Researcher: The target is a DUF995 domain-containing protein from Phyllobacterium.

Target sequence: MAQDASWPTVTEEDLRKAITGTTLTGEVKAEPPFNFSEFLASDGKSRGKMIECCKPEQVVTKGMSYAGEWTLEKDSLCLTYEGEEQKICWRLQVKGDRFRMVDHQFGRVGEGQIRPGNPDNL

Starting binder, a 65-residue minibinder: PRFSEAIFEFAVVLLRMALRALAAADDDDDDDDDDDGPFAERQIEWLRDIMDSYERYIEENERRQ

Predicted complex (target, then binder):
Amino acid sequence: MAQDASWPTVTEEDLRKAITGTTLTGEVKAEPPFNFSEFLASDGKSRGKMIECCKPEQVVTKGMSYAGEWTLEKDSLCLTYEGEEQKICWRLQVKGDRFRMVDHQFGRVGEGQIRPGNPDNL
Amino acid sequence: PRFSEAIFEFAVVLLRMALRALAAADDDDDDDDDDDGPFAERQIEWLRDIMDSYERYIEENERRQ
């Protein structure tokens, strides 16, 4: 009965407390998969970097940087990127210093760490 | 889990940003920044592969109907 099967869905306020002013660093389980690091500033701005999927022992410093604004809608983190009108929403589950991105049809589509502050200087 | 609309939409956004940055870079130096640019060719191909995989998934779902 580990936390594998179900992490609790948190309230919008619990999610806001968990991720505001943090950097979400993780992997999206696309085909092929990719990594990202995204700082969610307390003023509603976001800055992130998409990184090619890499081995654990490699330091990846190159990536594609992007910026935008973030909001919360219930249990979803929603981002609107500069130059784009479309809002992209990710349903999040959080537990301790970990997060998961969950799709209602395909389940866990990503996961990673919640890191305090802006350690990647995004 | 392989696919979701959010993954596809994110890949589309990043690809657009990459292509806009490449277009904007054409009025400067022509020698440097291959390594240090925000858009390595490999990253653009990665994003295209993600989009292709999603489109194949969509086509398969339509054939199941």

How does the binder sit?

Modeller: Every structure and binding effect here is a prediction; no binder has been made or tested. Two helices lie across the target's strands. In the first, I7, F10 and L14 cover a hydrophobic surface including target V28, F34, M50, Y66 and W90, while R16 pairs with target E84. In the second, W46 and I50 rest against the target loop around P32.

Researcher: Take F to Y at position 3 and W to I at position 46. F3, in the opening loop, grazes target E31, F106 and V109; W46 touches target P32, P33 and E52. Do these mutations make a weaker binder?

Modeller: No, a much stronger one is predicted, and it becomes the running best. Y3 settles on target F106, I46 meets target P32 and M50, and binder R2 gains contacts around target K29. The smaller isoleucine may let the helices seat better, though either mutation could be responsible.

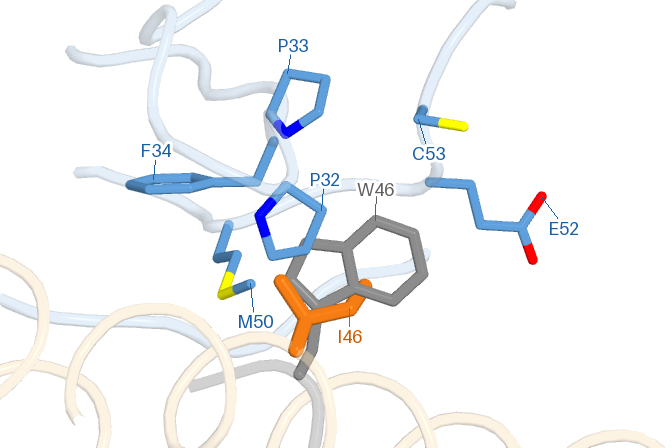
W to I at position 46 near target P32, P33 and M50, with the old side chain gray, the new one orange and target residues blue. Dashes in these pictures mark polar contacts in a single prediction; the description keeps to bonds found in a majority of the models.

Researcher: Next, I to V at position 7, M to R at 17 and Y to F at 57. I7 touches target V28, A30, W90 and V109; M17, target Y66 and Y81; Y57, target F106. True or false: these strengthen binding.

Modeller: False; predicted binding gets far weaker, with no reliable pose. Valine may underfill the hydrophobic site, but the mutations can't be separated.

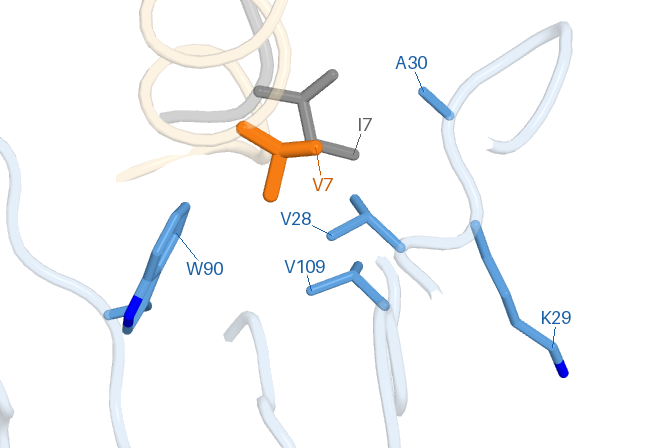
I to V at position 7 among target V28, A30, W90 and V109.

Researcher: What about I to T at position 7, R to N at 16 and L to F at 47? I7 fills that hydrophobic site, R16 pairs with target E84, and L47 touches target M50. Is the binder stickier?

Modeller: No, less sticky in the model. T7 retains only target V28, N16 trades the salt bridge for a hydrogen bond, and F47 adds target F34. Lost packing and charge pairing may outweigh that addition.

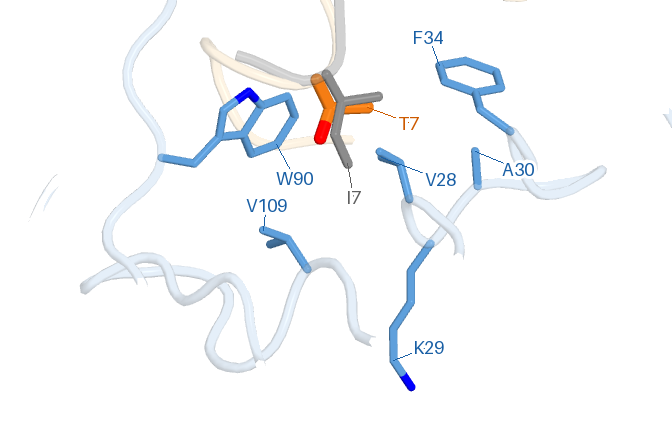
I to T at position 7 near target V28, A30 and W90.

Researcher: Consider R to Y at position 2 and A to Y at 6. R2 contacts target K29, F106, R108 and V109; A6 lies against target W90. Do they strengthen or weaken the complex?

Modeller: They are predicted to weaken it greatly, leaving no dependable pose. Tyrosine may not fit where alanine meets W90, though position 2 could contribute.

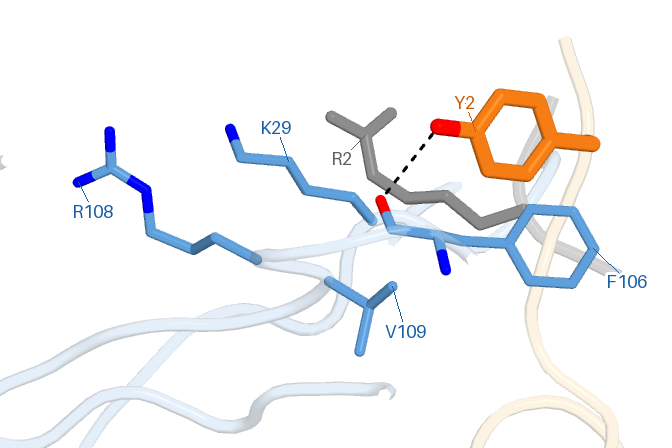
R to Y at position 2 near target K29, F106 and R108.

Researcher: Now L to M at position 47 and I to Y at 50. L47 touches target M50, and I50 touches target A30, P32 and F34. Is this variant a weaker or stronger partner?

Modeller: Weaker, the prediction suggests. M47 adds target F34, but Y50 loses target P32, and binder R2 and Y3 leave target F106. The bulky ring may shift the binder.

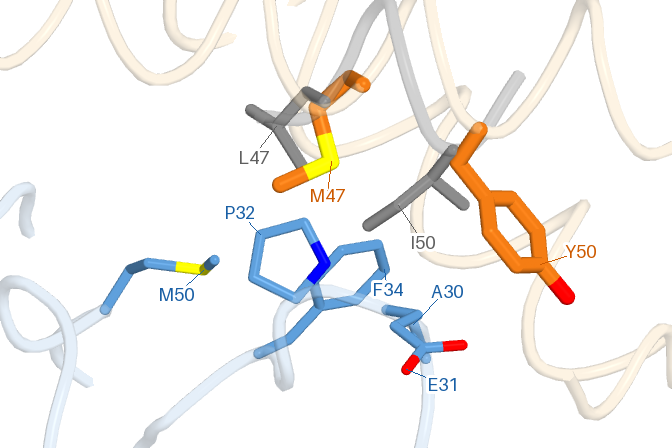
I to Y at position 50 and L to M at 47 near target P32, F34 and M50.

Researcher: Take R to G at position 2, I to V at 50 and N to Y at 61. R2 lies by target K29 and F106, I50 by target P32, and N61 has no steady partner. Is binding weaker?

Modeller: Yes, far weaker by prediction. No convincing pose emerges, and the contacts don't explain why.

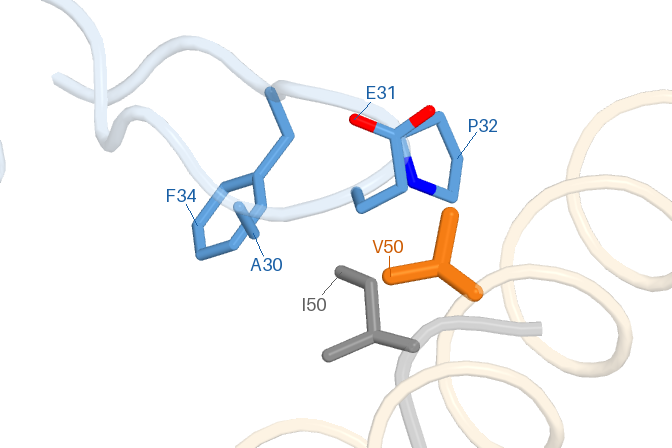
I to V at position 50, overlaid on the earlier pose near target A30, P32 and F34.

Researcher: Next, E to G at position 9 and Q to I at 43. E9 hydrogen-bonds to target Q86 and touches target I88; Q43 hydrogen-bonds to target M50's backbone. True or false: binding strengthens.

Modeller: False; predicted binding is essentially unchanged, so the running best stays. G9 only brushes its neighbours, while I43 packs against target M50, I51 and M64. New hydrophobic contact may offset the lost hydrogen bonds.

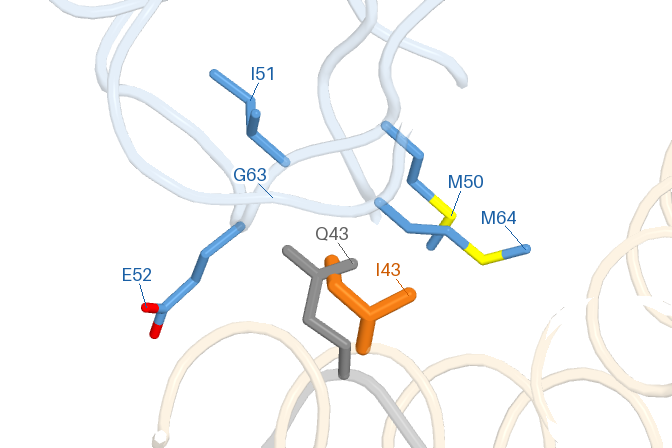
Q to I at position 43 near target M50, I51 and M64.

Researcher: What of A to V at position 6, against target W90, and L to I at 47, against target M50? Is the binder stickier?

Modeller: No, it is expected to be far less sticky, with no trustworthy pose. Both new residues branch near the backbone, which suits helices less well, and enlarging A6 may again crowd W90.

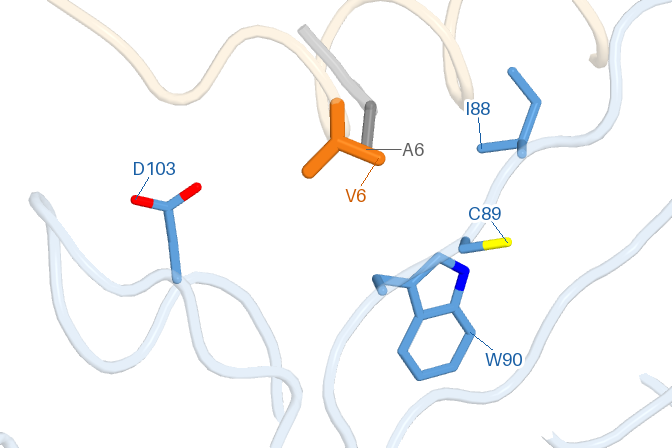
A to V at position 6 beside target I88 and W90.

Researcher: Consider R to G at position 2, M to K at 17 and A to Y at 40. R2 lies by target K29 and F106, M17 touches target Y66 and Y81, and A40 has no lasting contact. Do they strengthen or weaken the complex?

Modeller: They strengthen it in the model, giving a new running best. G2 makes a backbone hydrogen bond with target K29, and Y40 covers target M64. K17 lies along target M64 and Y66 and hydrogen-bonds to target E82's backbone. Lysine's greasy stem and polar tip plausibly suit this edge, though the credit can't be divided.

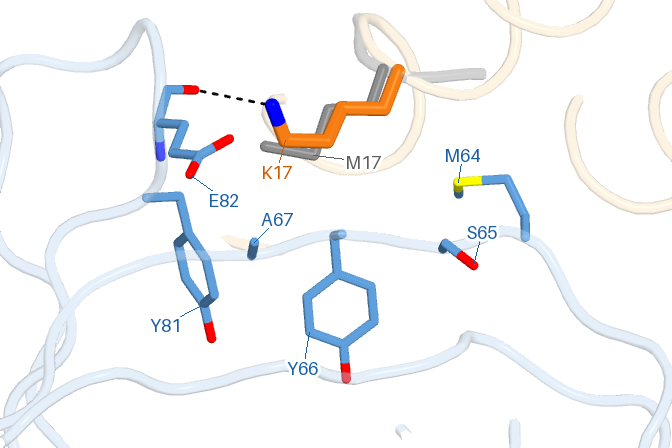
M to K at position 17 near target M64, Y66 and E82.

Researcher: Now I to V at position 50 and S to N at 53. I50 touches target A30, P32 and F34; S53 hydrogen-bonds to target E31's backbone. Weaker or stronger partner?

Modeller: Stronger, the model suggests, and both carry into the running best. V50 keeps the same neighbours, while N53 keeps the hydrogen bond and also packs against target E31. The pair may fit this loop more snugly. Valine also appeared in a design that lost its pose, so context evidently matters.

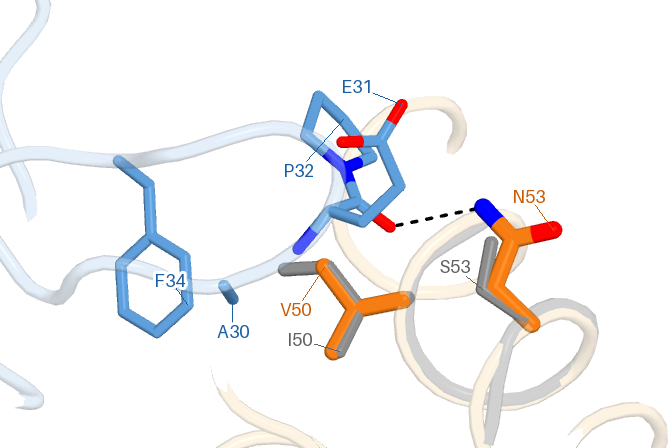
I to V at position 50 and S to N at 53 near target E31, P32 and F34.

Researcher: Take E to D at position 9, Q to I at 43 and Y to F at 57. These touch target I88, M50 and F106 respectively. Is binding weaker?

Modeller: Yes, weaker as computed. D9 and F57 keep their partners. I43 gains target M64 but loses the backbone hydrogen bond, and binder I46 leaves target M50. The isoleucine was tolerated earlier, so the cause is unclear.

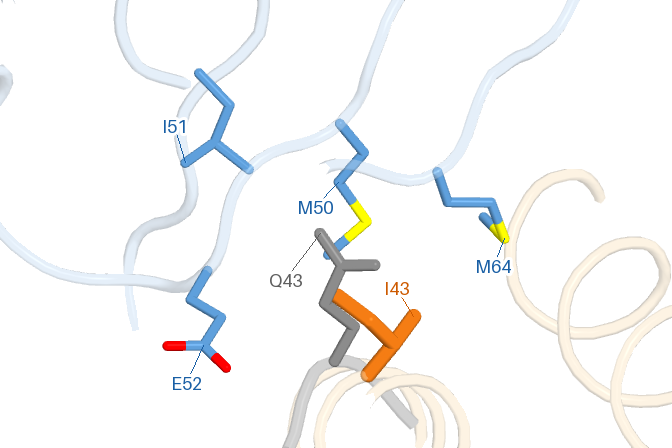
Q to I at position 43 near target M50 and M64.

Researcher: Next, E to D at position 9, D to R at 49 and N to Y at 61. E9 touches target I88, D49 touches target P32, and N61 is free. True or false: binding strengthens.

Modeller: False; modelled binding hardly changes. D9 adds a hydrogen bond to target Q86, R49 stays on P32, and Y61 finds no steady partner. These positions seem peripheral.

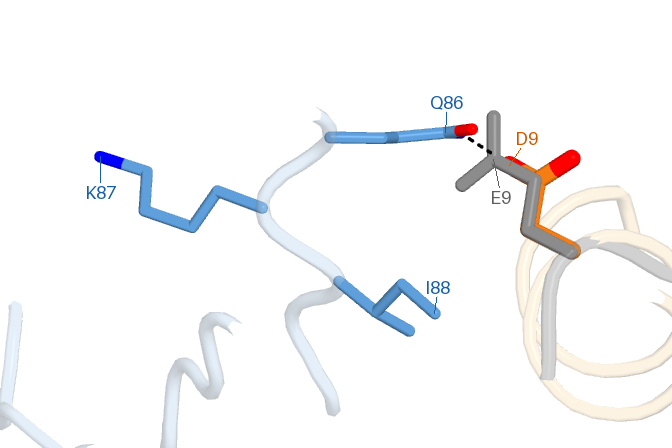
E to D at position 9 near target Q86 and I88.

Researcher: And just D to R at position 49, beside target P32, with N to Y at the free position 61? Stickier?

Modeller: No, about equally sticky by prediction, so the running best stands. R49 keeps P32 and Y61 skims target Q105. Comparison with the previous design suggests aspartate at position 9 matters little.

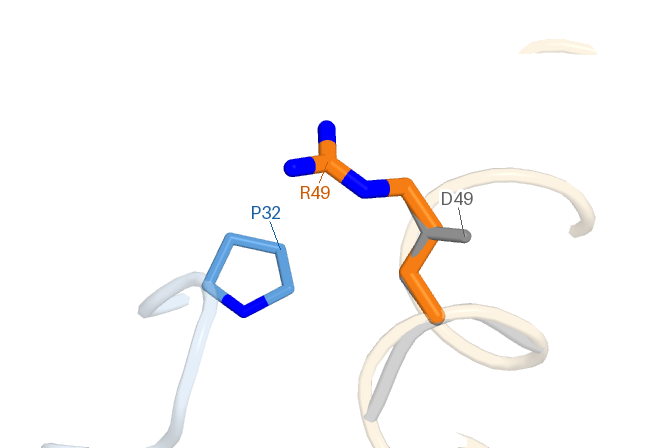
D to R at position 49 beside target P32.

Researcher: Consider A to M at position 18 and N to Y at 53. A18 touches target M64, and N53 bonds to target E31's backbone. Do they strengthen or weaken the complex?

Modeller: They weaken it sharply in the model, and the pose becomes uncertain. Either larger side chain may crowd a close contact.

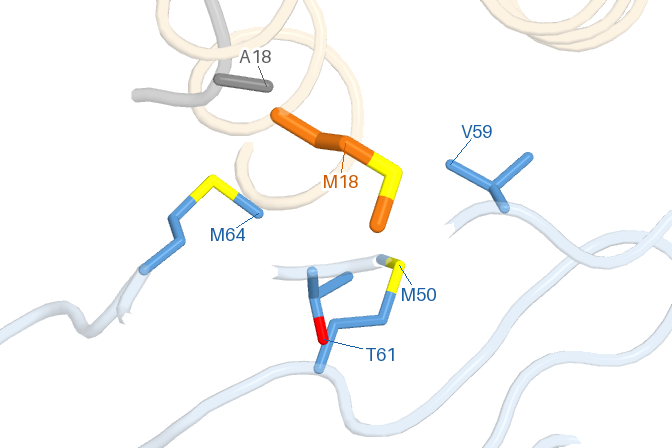
A to M at position 18 near target M50 and M64.

Researcher: Now P to A at position 1, F to L at 10 and Y to F at 57. P1 touches target E31; F10, target V28, F34, Y66, Y81 and W90; Y57, target F106. Weaker or stronger partner?

Modeller: Weaker, it appears from the prediction. A1 and F57 keep their partners, but L10 loses target V28 and Y66. Leucine probably underfills this aromatic pocket, although every design with F57 has also done worse.

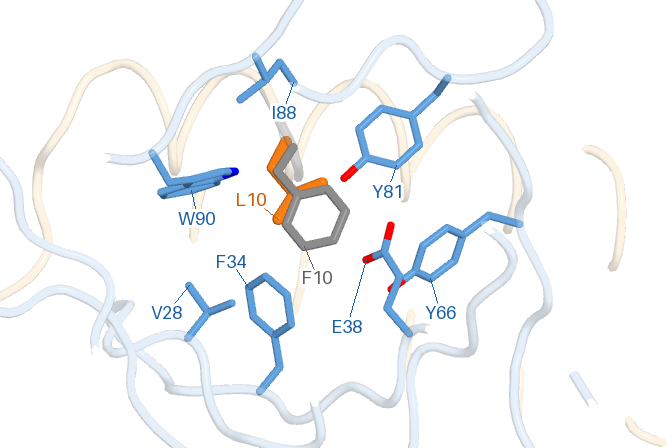
F to L at position 10 among target V28, F34, Y66, Y81 and W90.

Researcher: Take A to H at position 18, against target M64, and V to A at 50, against target A30, P32 and F34. Is binding weaker?

Modeller: Yes, predicted to be much weaker, without a settled pose. Histidine may be too large and alanine too small.

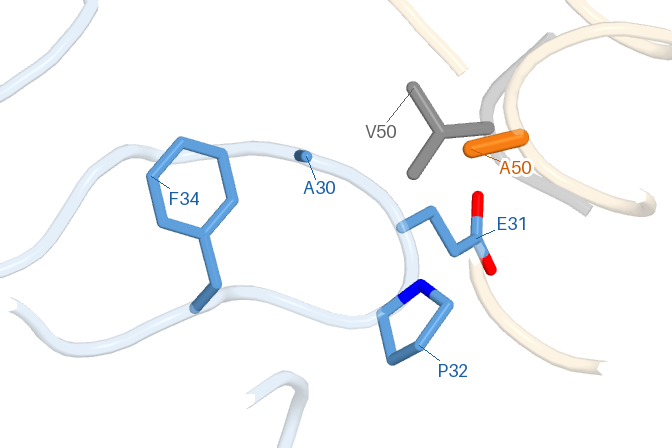
V to A at position 50 near target A30, P32 and F34.

Researcher: Next, V to E at position 13 and L to H at 47. V13 touches target Y81 and E84, and L47 touches target M50. True or false: binding strengthens.

Modeller: False; computed binding gets far weaker, with no credible pose. Glutamate may repel target E84, and histidine brings polarity to a greasy contact.

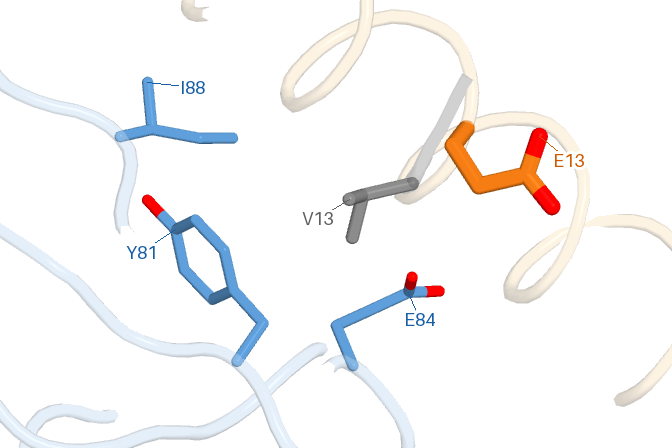
V to E at position 13, overlaid on the earlier pose near target Y81 and E84.

Researcher: Which design is best overall?

Modeller: The one carrying G2, Y3, K17, Y40, I46, V50 and N53. It has a confidently modelled interface and is predicted to bind far better than the start.

Final sequence: PGYSEAIFEFAVVLLRKALRALAAADDDDDDDDDDDGPFYERQIEILRDVMDNYERYIEENERRQ

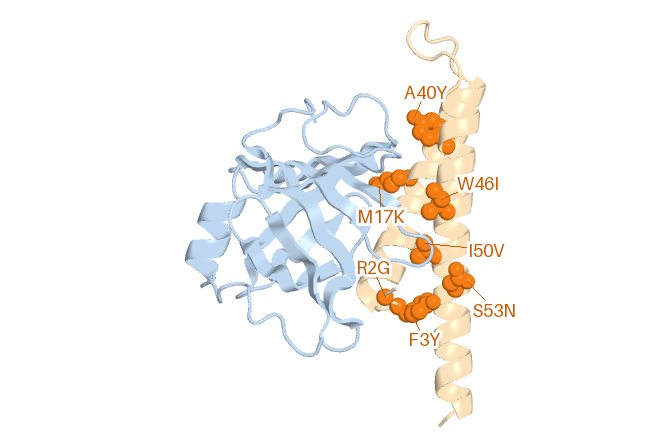
The final complex, target pale blue and binder pale orange, with side chains that differ from the start as orange spheres.

Researcher: What does this target want from a binder?

Modeller: The predictions favor a closely fitted hydrophobic core: F10 in the aromatic pocket, I7 by target V28 and W90, V13 by target Y81, L14, I46 and L47 around target M50, and V50 by target F34. At the edges they favor tyrosines at 3 and 57 on target F106 and at 40 on target M64, R16 opposite target E84, and K17 and N53 for backbone hydrogen bonds. Positions 9, 49 and 61 look tolerant.

They argue against enlarging A6 or A18, shrinking I7 or F10, replacing L47, placing an acid at 13, or putting tyrosine or alanine at 50. Because mutations came in groups, each preference is an inference.